User: The target is leucyl/phenylalanyl-tRNA--protein transferase from Deinococcus radiodurans, and the binder is an antibody Fv.

Target: MLAHMPAARTFLQHPDPLTREIAEGYAGGSFLMDNGDGLRWYGVPGRALVPLTEDAGLHVARRMRRELKHFRPSVDLAFDEVIAGCRGHLPGSPERDGEWISDELVEIYQHLHTTGLAHSFEVWQGDELAGGVLGLALGGAFIAESKFHRLTNGSKAALIHLAEHLDRQGFALLDAQIQNPHLATLGVYEVTDKEYRRLLRRALALDVEL

Starting binder: VH: QVQLQESGPGLVKPSQTLSLTCSFSGFSLSTEGVGVGWIRQPSGKGLEWLAYIYWDDDKSYNPSLKSRLTISKDTSKNQVSLKITSVTAADTAVYFCARDLYYDFRGWYEFDYWGQGTLVTVSS VL: DIQMTQSTSSLSASVGDRVTITCRASQGISNYLSWYQQKPGKAVKLLIYAASTLQSGVPSRFSGSGSGTDYTLTISSLQQEDFATYFCQQYYSYPWTFGQGTKLEIK

Co-folded model of the target and the binder:
Amino acid sequence: MLAHMPAARTFLQHPDPLTREIAEGYAGGSFLMDNGDGLRWYGVPGRALVPLTEDAGLHVARRMRRELKHFRPSVDLAFDEVIAGCRGHLPGSPERDGEWISDELVEIYQHLHTTGLAHSFEVWQGDELAGGVLGLALGGAFIAESKFHRLTNGSKAALIHLAEHLDRQGFALLDAQIQNPHLATLGVYEVTDKEYRRLLRRALALDVEL
Amino acid sequence: QVQLQESGPGLVKPSQTLSLTCSFSGFSLSTEGVGVGWIRQPSGKGLEWLAYIYWDDDKSYNPSLKSRLTISKDTSKNQVSLKITSVTAADTAVYFCARDLYYDFRGWYEFDYWGQGTLVTVSS
Amino acid sequence: DIQMTQSTSSLSASVGDRVTITCRASQGISNYLSWYQQKPGKAVKLLIYAASTLQSGVPSRFSGSGSGTDYTLTISSLQQEDFATYFCQQYYSYPWTFGQGTKLEIK
Repeated sequence: MLAHMPAARTFLQHPDPLTREIAEGYAGGSFLMDNGDGLRWYGVPGRALVPLTEDAGLHVARRMRRELKHFRPSVDLAFDEVIAGCRGHLPGSPERDGEWISDELVEIYQHLHTTGLAHSFEVWQGDELAGGVLGLALGGAFIAESKFHRLTNGSKAALIHLAEHLDRQGFALLDAQIQNPHLATLGVYEVTDKEYRRLLRRALALDVEL
Repeated sequence: QVQLQESGPGLVKPSQTLSLTCSFSGFSLSTEGVGVGWIRQPSGKGLEWLAYIYWDDDKSYNPSLKSRLTISKDTSKNQVSLKITSVTAADTAVYFCARDLYYDFRGWYEFDYWGQGTLVTVSS
Repeated sequence: DIQMTQSTSSLSASVGDRVTITCRASQGISNYLSWYQQKPGKAVKLLIYAASTLQSGVPSRFSGSGSGTDYTLTISSLQQEDFATYFCQQYYSYPWTFGQGTKLEIK
């Protein structure tokens, strides 16, 4: 029987050196940011994880469940617009204080998109891009790098639709990196860095696609 | 111009319920990513967060005080209310409301606008 | 919980002085730190977020620096209106916690 090559090994052994380097950093539990002093690898002692289903702890209020019907999800239809939205550069998006997605990091995300590691998840109302999530898909782990909205509830809808999509696709892990009080109301929870790396290794062994 | 203002009773007797109102202008609590929270400062002590309420009516409470706290909003009046039950002298503090924004996973979001605070004294 | 410590509770200085206020976290917080200015009877003002980024409308004499567990707020040339209490807050890990404050007084 021929051995499967899990999607994570595809990137960890990718012929492109940059794709391989970035995949290795994320597979080790780190993530990239540029906080004004150059591109750096970061880690956190408590990693924020999004439950993929309501049974697993994702909290979707009744009103939000009604509103989700008005948001149509898609994958990779508006990658550059999602990056621009996440930077606060898209018309109609809220202004953002501080910008950790530098021009250099934009170029990296664009490159990783061409090699299949970086993705955008969009939600639409009619022809309007209402919001989205920028992230990396590495085996059965999705690392949600940034999100934005243009229309009310667009980013919340994008995150919930993403979680449901990942569940349908057999992903094990939706990683939001850093906890905050609003994420906590959605059922987002923290695990220790040690537990995160354990869960990540298991997710990386899965052979799933976004 | 974003502005927030607290109002409260000034003086409350022990065991009663403290009710506070935050009135704000220059933003709406119906806008995604927006939240309003309550922070207090006992005399000569540091700041202690109490509760947040977000645009989607989700709420977050300080775990050590959760059983005594209720936060609510009236979006049409641009108001957020906080109730603290069974007050004691330890609840004597200046109470602030402040705006909080939650756009992103790795945001720089923090309390960007605060009210002036309202003193509440709990005395027998 | 992450504890935020401002080791100096009170600091005396004169107009024109360079002032540095320190804040230490009980663990690394990756620059997820804010500085606030508090004056009696006035709204608290956000000065610095992301450890070093100046909030809109804040005078350039204010600056923030640091990394890991150790952070500083610097006022390069103290003005009369800068006498206030300054406190830090981490927003790296829930629950968010505050330093106890440093009161800056006229010498």

Where is the site?

Expert: It spans strands, helices and loops, including target residues A144 to K156 and A176 to T185. All structures and outcomes here are computed, not measured. Binder residues carry HC or LC for heavy or light chain, numbered sequentially along each; unprefixed residues are the target's. The reference is the best design so far.

User: LC A50K replaces an alanine with no steady contact. True or false: this variant and the starting reference bind about equally?

Expert: True, as predicted. The lysine hydrogen-bonds to N35 and the G98 backbone without evident benefit, so the reference stays.

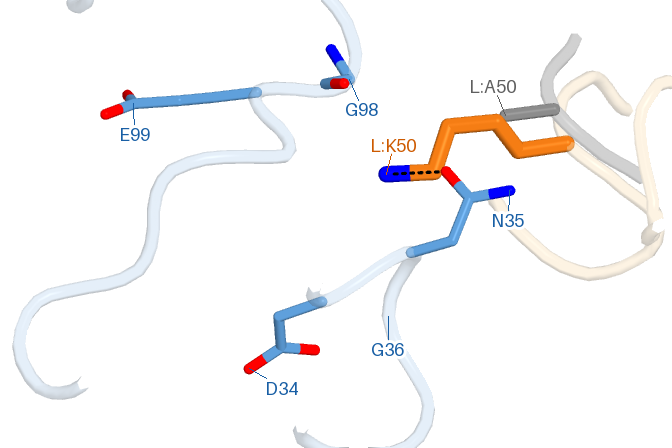
LC A50K near N35 and G98, with the old side chain gray, the new orange and target residues blue. Only one of the repeated predictions is pictured each time, with dashes for its possible hydrogen bonds; the description keeps to bonds found in a majority of the models.

User: HC D100 has no steady contact, and LC S93 grazes E190. Does HC D100Y + LC S93K enhance binding?

Expert: Yes, predicted binding is enhanced, and both swaps carry forward. The tyrosine brushes N180 and P181, while the lysine forms a salt bridge with E190. Charge pairing plausibly helps, though neither swap is isolated.

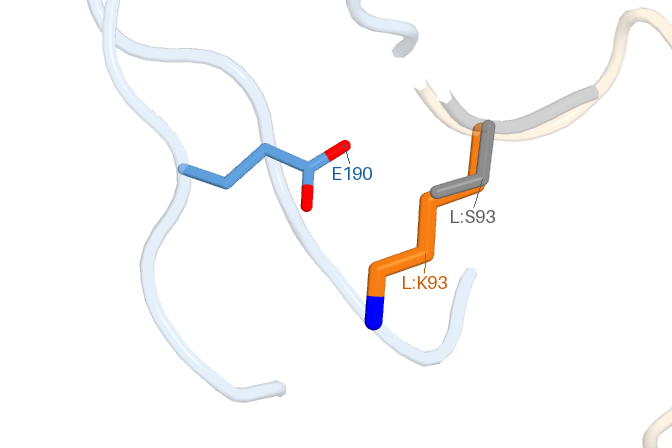
LC S93K beside E190.

User: HC Y100D + HC L101T + LC K93R changes those two residues and a leucine without steady contact. Beneficial, detrimental or neutral?

Expert: Detrimental in the model, so the reference stays. Arginine keeps the E190 bridge, while aspartate and threonine make no lasting contact. Losing the tyrosine or leucine may alter loop support, but the contacts leave the cause open.

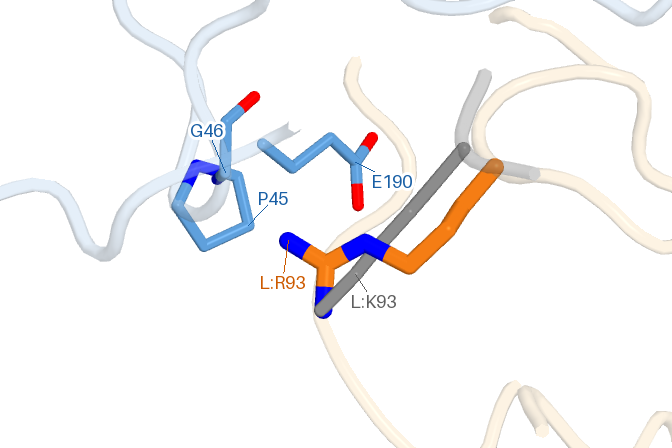
LC K93R near P45 and E190.

User: HC Y102 lies against K147, H182 and L183 and hydrogen-bonds to N180. How does HC Y102E change predicted affinity?

Expert: Predicted affinity rises, making this the reference. Glutamate trades those contacts for a salt bridge with K147, suggesting that an acid suits this spot better than a ring.

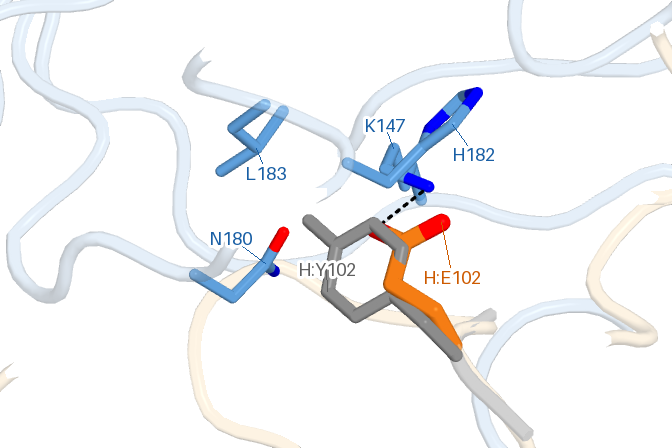
HC Y102E among K147, N180, H182 and L183.

User: HC E102 pairs with K147, HC F105 sits among V133, A144, L159 and A176, LC Y92 touches V44 and P45, and LC W96 touches N180 and P181. Could HC E102T + HC F105K + LC Y92L + LC W96T boost binding?

Expert: No, predicted binding drops sharply, and the variant is discarded. Its placement is too uncertain to assign contacts. Burying lysine in a largely hydrophobic pocket is probably costly, but three rings and an acid disappear together.

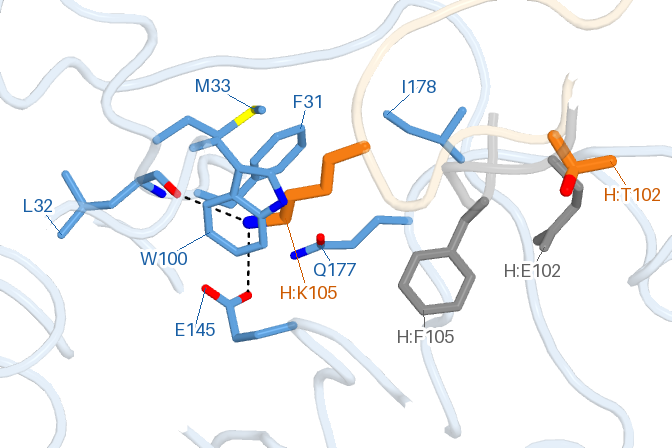
HC F105K + HC E102T near F31, W100 and E145, with the old binder overlaid on the new pose.

User: HC Y100 touches P181, LC T53 hydrogen-bonds to the N35 backbone, and HC E110 and LC A50 lack steady contacts. Does HC Y100D + HC E110Y + LC A50K + LC T53K leave binding unchanged?

Expert: No, predicted binding goes up, and all four carry forward. LC K50 hydrogen-bonds to N35, LC K53 skims N35 and G36, HC Y110 grazes D97, and HC D100 loses touch with P181. LC A50K alone is neutral earlier, so the gain probably involves the other swaps or their combination.

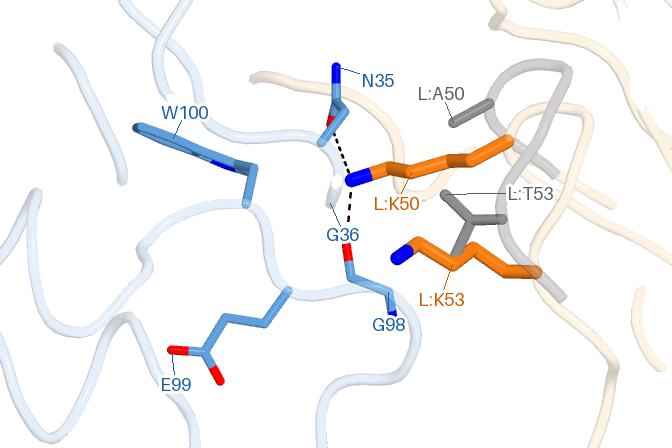
LC A50K + LC T53K near N35, G36 and G98.

User: HC E32 hydrogen-bonds to the backbone from N153 to K156, HC F105 fills its pocket, and LC Q27 brushes P45. True or false: HC E32Y + HC F105W + LC Q27M binds about as well as the reference?

Expert: False; it is predicted to bind far worse and is dropped. No reliable placement emerges. Tyrosine probably cannot replace a carboxylate at the start of a helix, and tryptophan may overfill the pocket, but their effects are entangled.

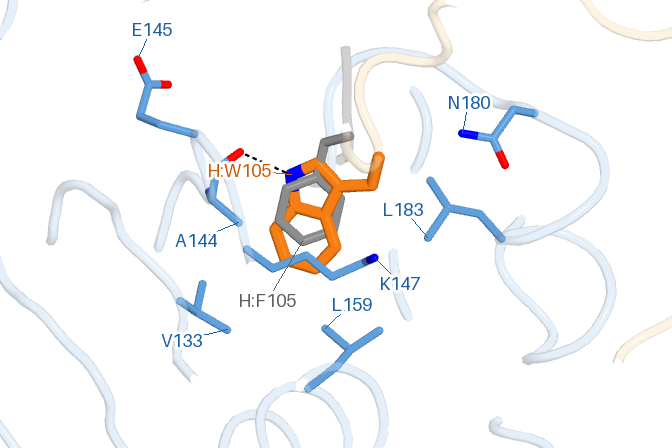
HC F105W among V133, A144, L159 and L183.

User: Take HC F105I + HC Y109H + HC Y110H + LC W96Q. The old residues meet, respectively, the pocket, N180, D97 lightly, and N180 with P181. Beneficial, detrimental or neutral?

Expert: Detrimental by prediction, so the reference stands. The histidines hydrogen-bond to N180 and D97, but isoleucine misses L159 and L183, and glutamine retains only P181. Lost aromatic packing may outweigh the new bonds.

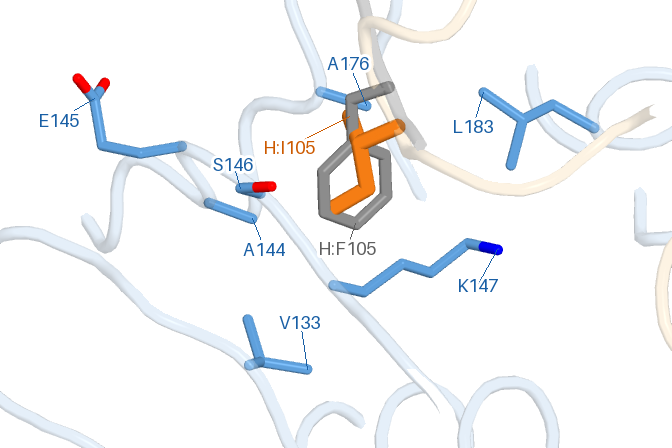
HC F105I near A144, A176 and L183.

User: HC G107 has no steady contact, HC Y109 touches N180, and HC Y110 grazes D97. What happens to predicted affinity with HC G107Y + HC Y109P + HC Y110E?

Expert: Predicted affinity probably falls, and the reference stays. None of the new residues holds a target contact, and nearby HC Y103 loses P94, R96 and H149. Replacing flexible glycine may distort the loop.

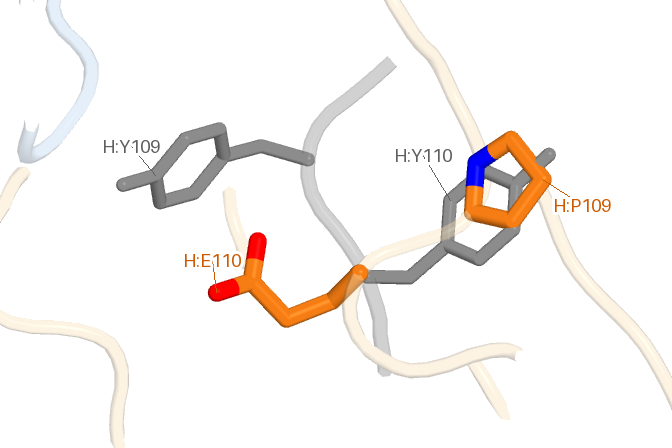
HC Y109P + HC Y110E, with the old binder overlaid on the new pose and no target residue close enough to draw.

User: HC D58 pairs with K156 and hydrogen-bonds to T185, while LC S30 touches Y42. Could HC D58E + HC Y109P + HC Y110E + LC S30T, replacing the same two tyrosines, boost binding?

Expert: Yes, it boosts predicted binding and becomes the reference. The longer HC E58 keeps the K156 bridge and hydrogen-bonds to H59 instead of T185, a possible source of the gain. Threonine still touches Y42. HC P109 and HC E110 again lack contacts, but appear tolerable with HC G107 intact.

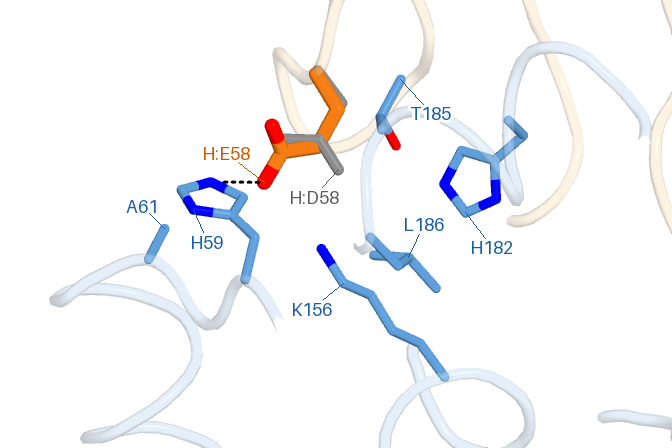
HC D58E near H59, K156 and T185.

User: HC W108 rests on D97 to E99, LC T30 on Y42, LC Y94 on Q179 and P181, and LC W96 on N180 and P181. Does HC W108Y + LC T30S + LC Y94W + LC W96Y enhance binding?

Expert: Yes, modelled binding is enhanced, and all four are kept. LC W94 additionally reaches A184, and LC Y96 adds a hydrogen bond to the Q179 backbone. Serine keeps Y42, while HC Y108 only skims R96 and D97. A closer aromatic fit around P181 is plausible, though not isolated.

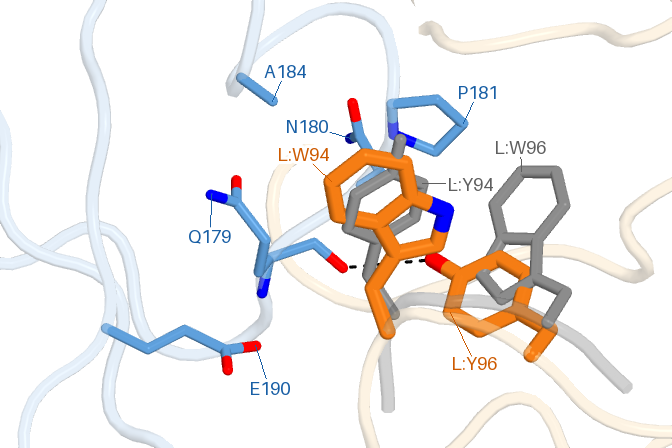
LC Y94W + LC W96Y around Q179, P181 and A184.

User: HC Y108 skims R96 and D97, HC E110 lacks contacts, and LC K50 hydrogen-bonds to N35. Which label fits HC Y108W + HC E110D + LC K50R: beneficial, detrimental or neutral?

Expert: Neutral in the prediction, so nothing is adopted. Tryptophan lies against D97, aspartate stays clear of the target, and arginine keeps the N35 bond. These conservative swaps seem to do similar jobs.

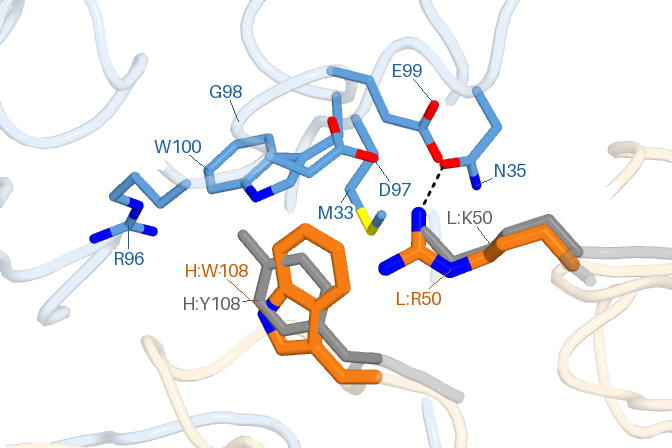
LC K50R + HC Y108W near N35, R96 and D97.

User: With the same starting contacts, true or false: HC Y108W + HC E110D and the reference bind about equally?

Expert: True, as modelled, and the reference remains. Tryptophan covers R96 to G98, and aspartate again has no partner. Extra packing on this loop apparently adds little.

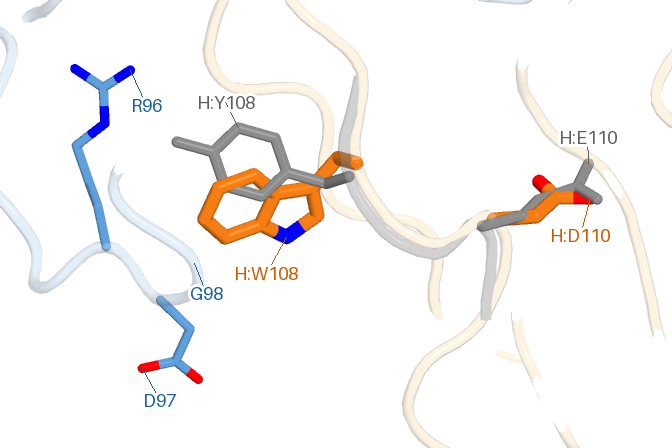
HC Y108W + HC E110D with R96, D97 and G98.

User: HC D56 pairs with K156 and hydrogen-bonds to H182. Does HC D56E + HC Y108W, again replacing that lightly engaged tyrosine, enhance binding?

Expert: No, predicted binding is essentially unaltered, and neither is kept. Glutamate preserves both interactions and its backbone bonds to R63, while tryptophan meets D97 and G98. Either acid seems to serve K156.

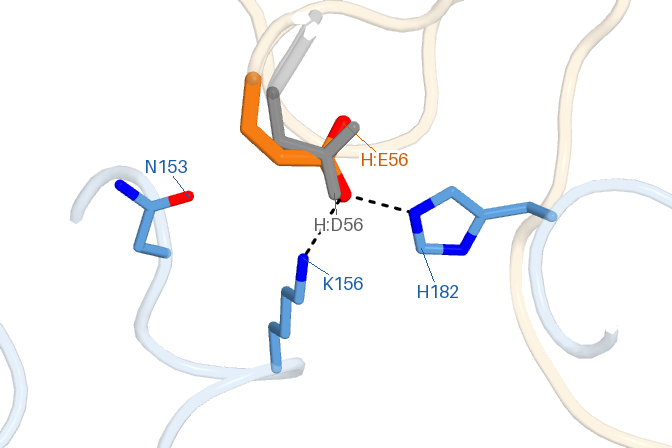
HC D56E near N153, K156 and H182.

User: LC K50 touches and hydrogen-bonds to N35. Is LC K50L beneficial, detrimental or neutral?

Expert: Neutral as computed, so lysine stays. Leucine touches N35 without the hydrogen bond, suggesting that neither bond nor charge matters much here.

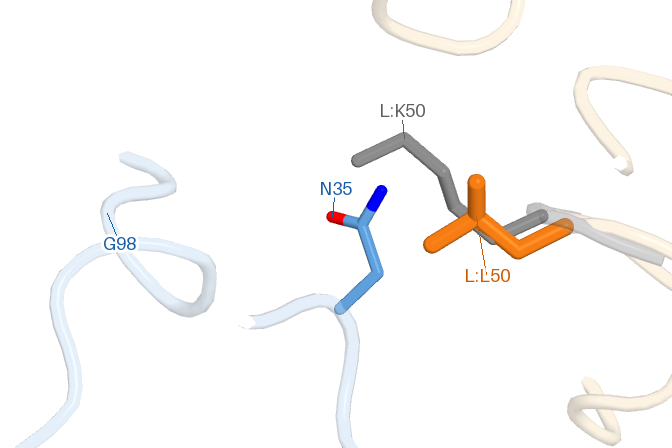
LC K50L beside N35 and G98.

User: LC Q27 rests against P45. Describe the change in predicted affinity from LC Q27V.

Expert: Predicted affinity holds steady, and the reference stays. The shorter valine loses P45, so that contact looks dispensable.

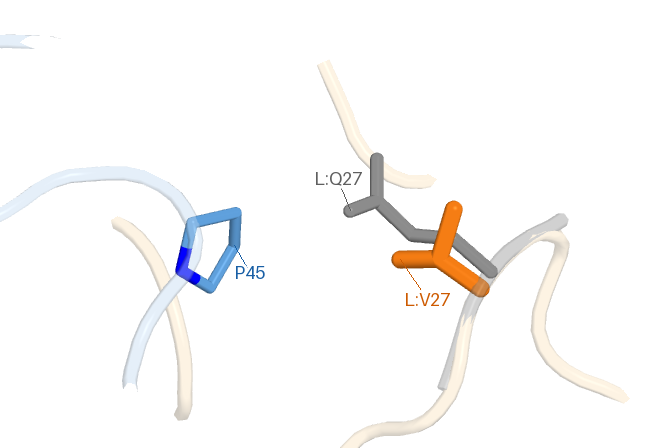
LC Q27V beside P45.

User: Which design is best overall?

Expert: The one carrying HC D58E + HC Y102E + HC W108Y + HC Y109P + LC A50K + LC T53K + LC S93K + LC Y94W + LC W96Y. It is predicted to bind far better than the start, with a confidently modelled interface.

Final binder: VH: QVQLQESGPGLVKPSQTLSLTCSFSGFSLSTEGVGVGWIRQPSGKGLEWLAYIYWDDEKSYNPSLKSRLTISKDTSKNQVSLKITSVTAADTAVYFCARDLEYDFRGYPEFDYWGQGTLVTVSS VL: DIQMTQSTSSLSASVGDRVTITCRASQGISNYLSWYQQKPGKAVKLLIYKASKLQSGVPSRFSGSGSGTDYTLTISSLQQEDFATYFCQQYYKWPYTFGQGTKLEIK

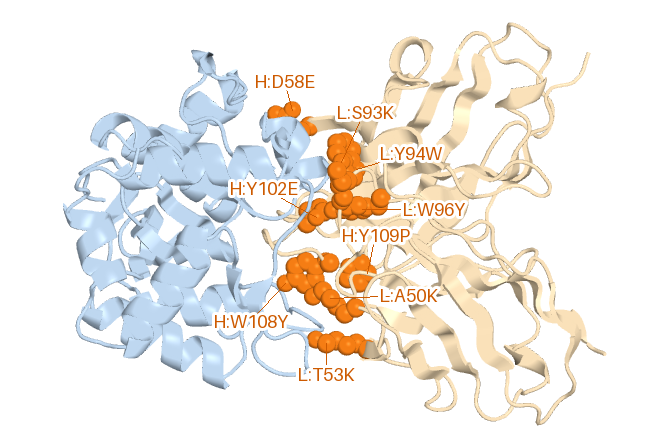
The final complex, with the target pale blue, the binder pale orange and side chains that differ from the start as orange spheres.

User: What does this target want from a binder?

Expert: The predictions favor phenylalanine at HC 105, in the pocket lined by A144, L159, A176 and L183, and glutamate at HC 32 against the N153 to K156 backbone, although both are only swapped alongside other residues. HC D104 and HC R106 pair with R96 and E145 and look central, but are never varied.

Around that core, they favor complementary charges: acids at HC 56 and HC 58 for K156, glutamate at HC 102 near K147 (bonded to N180 in the final model), and lysine at LC 93 for E190. Aromatics suit the P181 surface, with LC W94 and LC Y96 in the best design. LC 27, LC 50 and HC 108 tolerate the alternatives tried.

The predictions argue against combinations that put a charged, larger or smaller residue at HC 105, remove the HC E32 carboxylate or strip the ring from LC 96, and more tentatively against bulk at HC G107.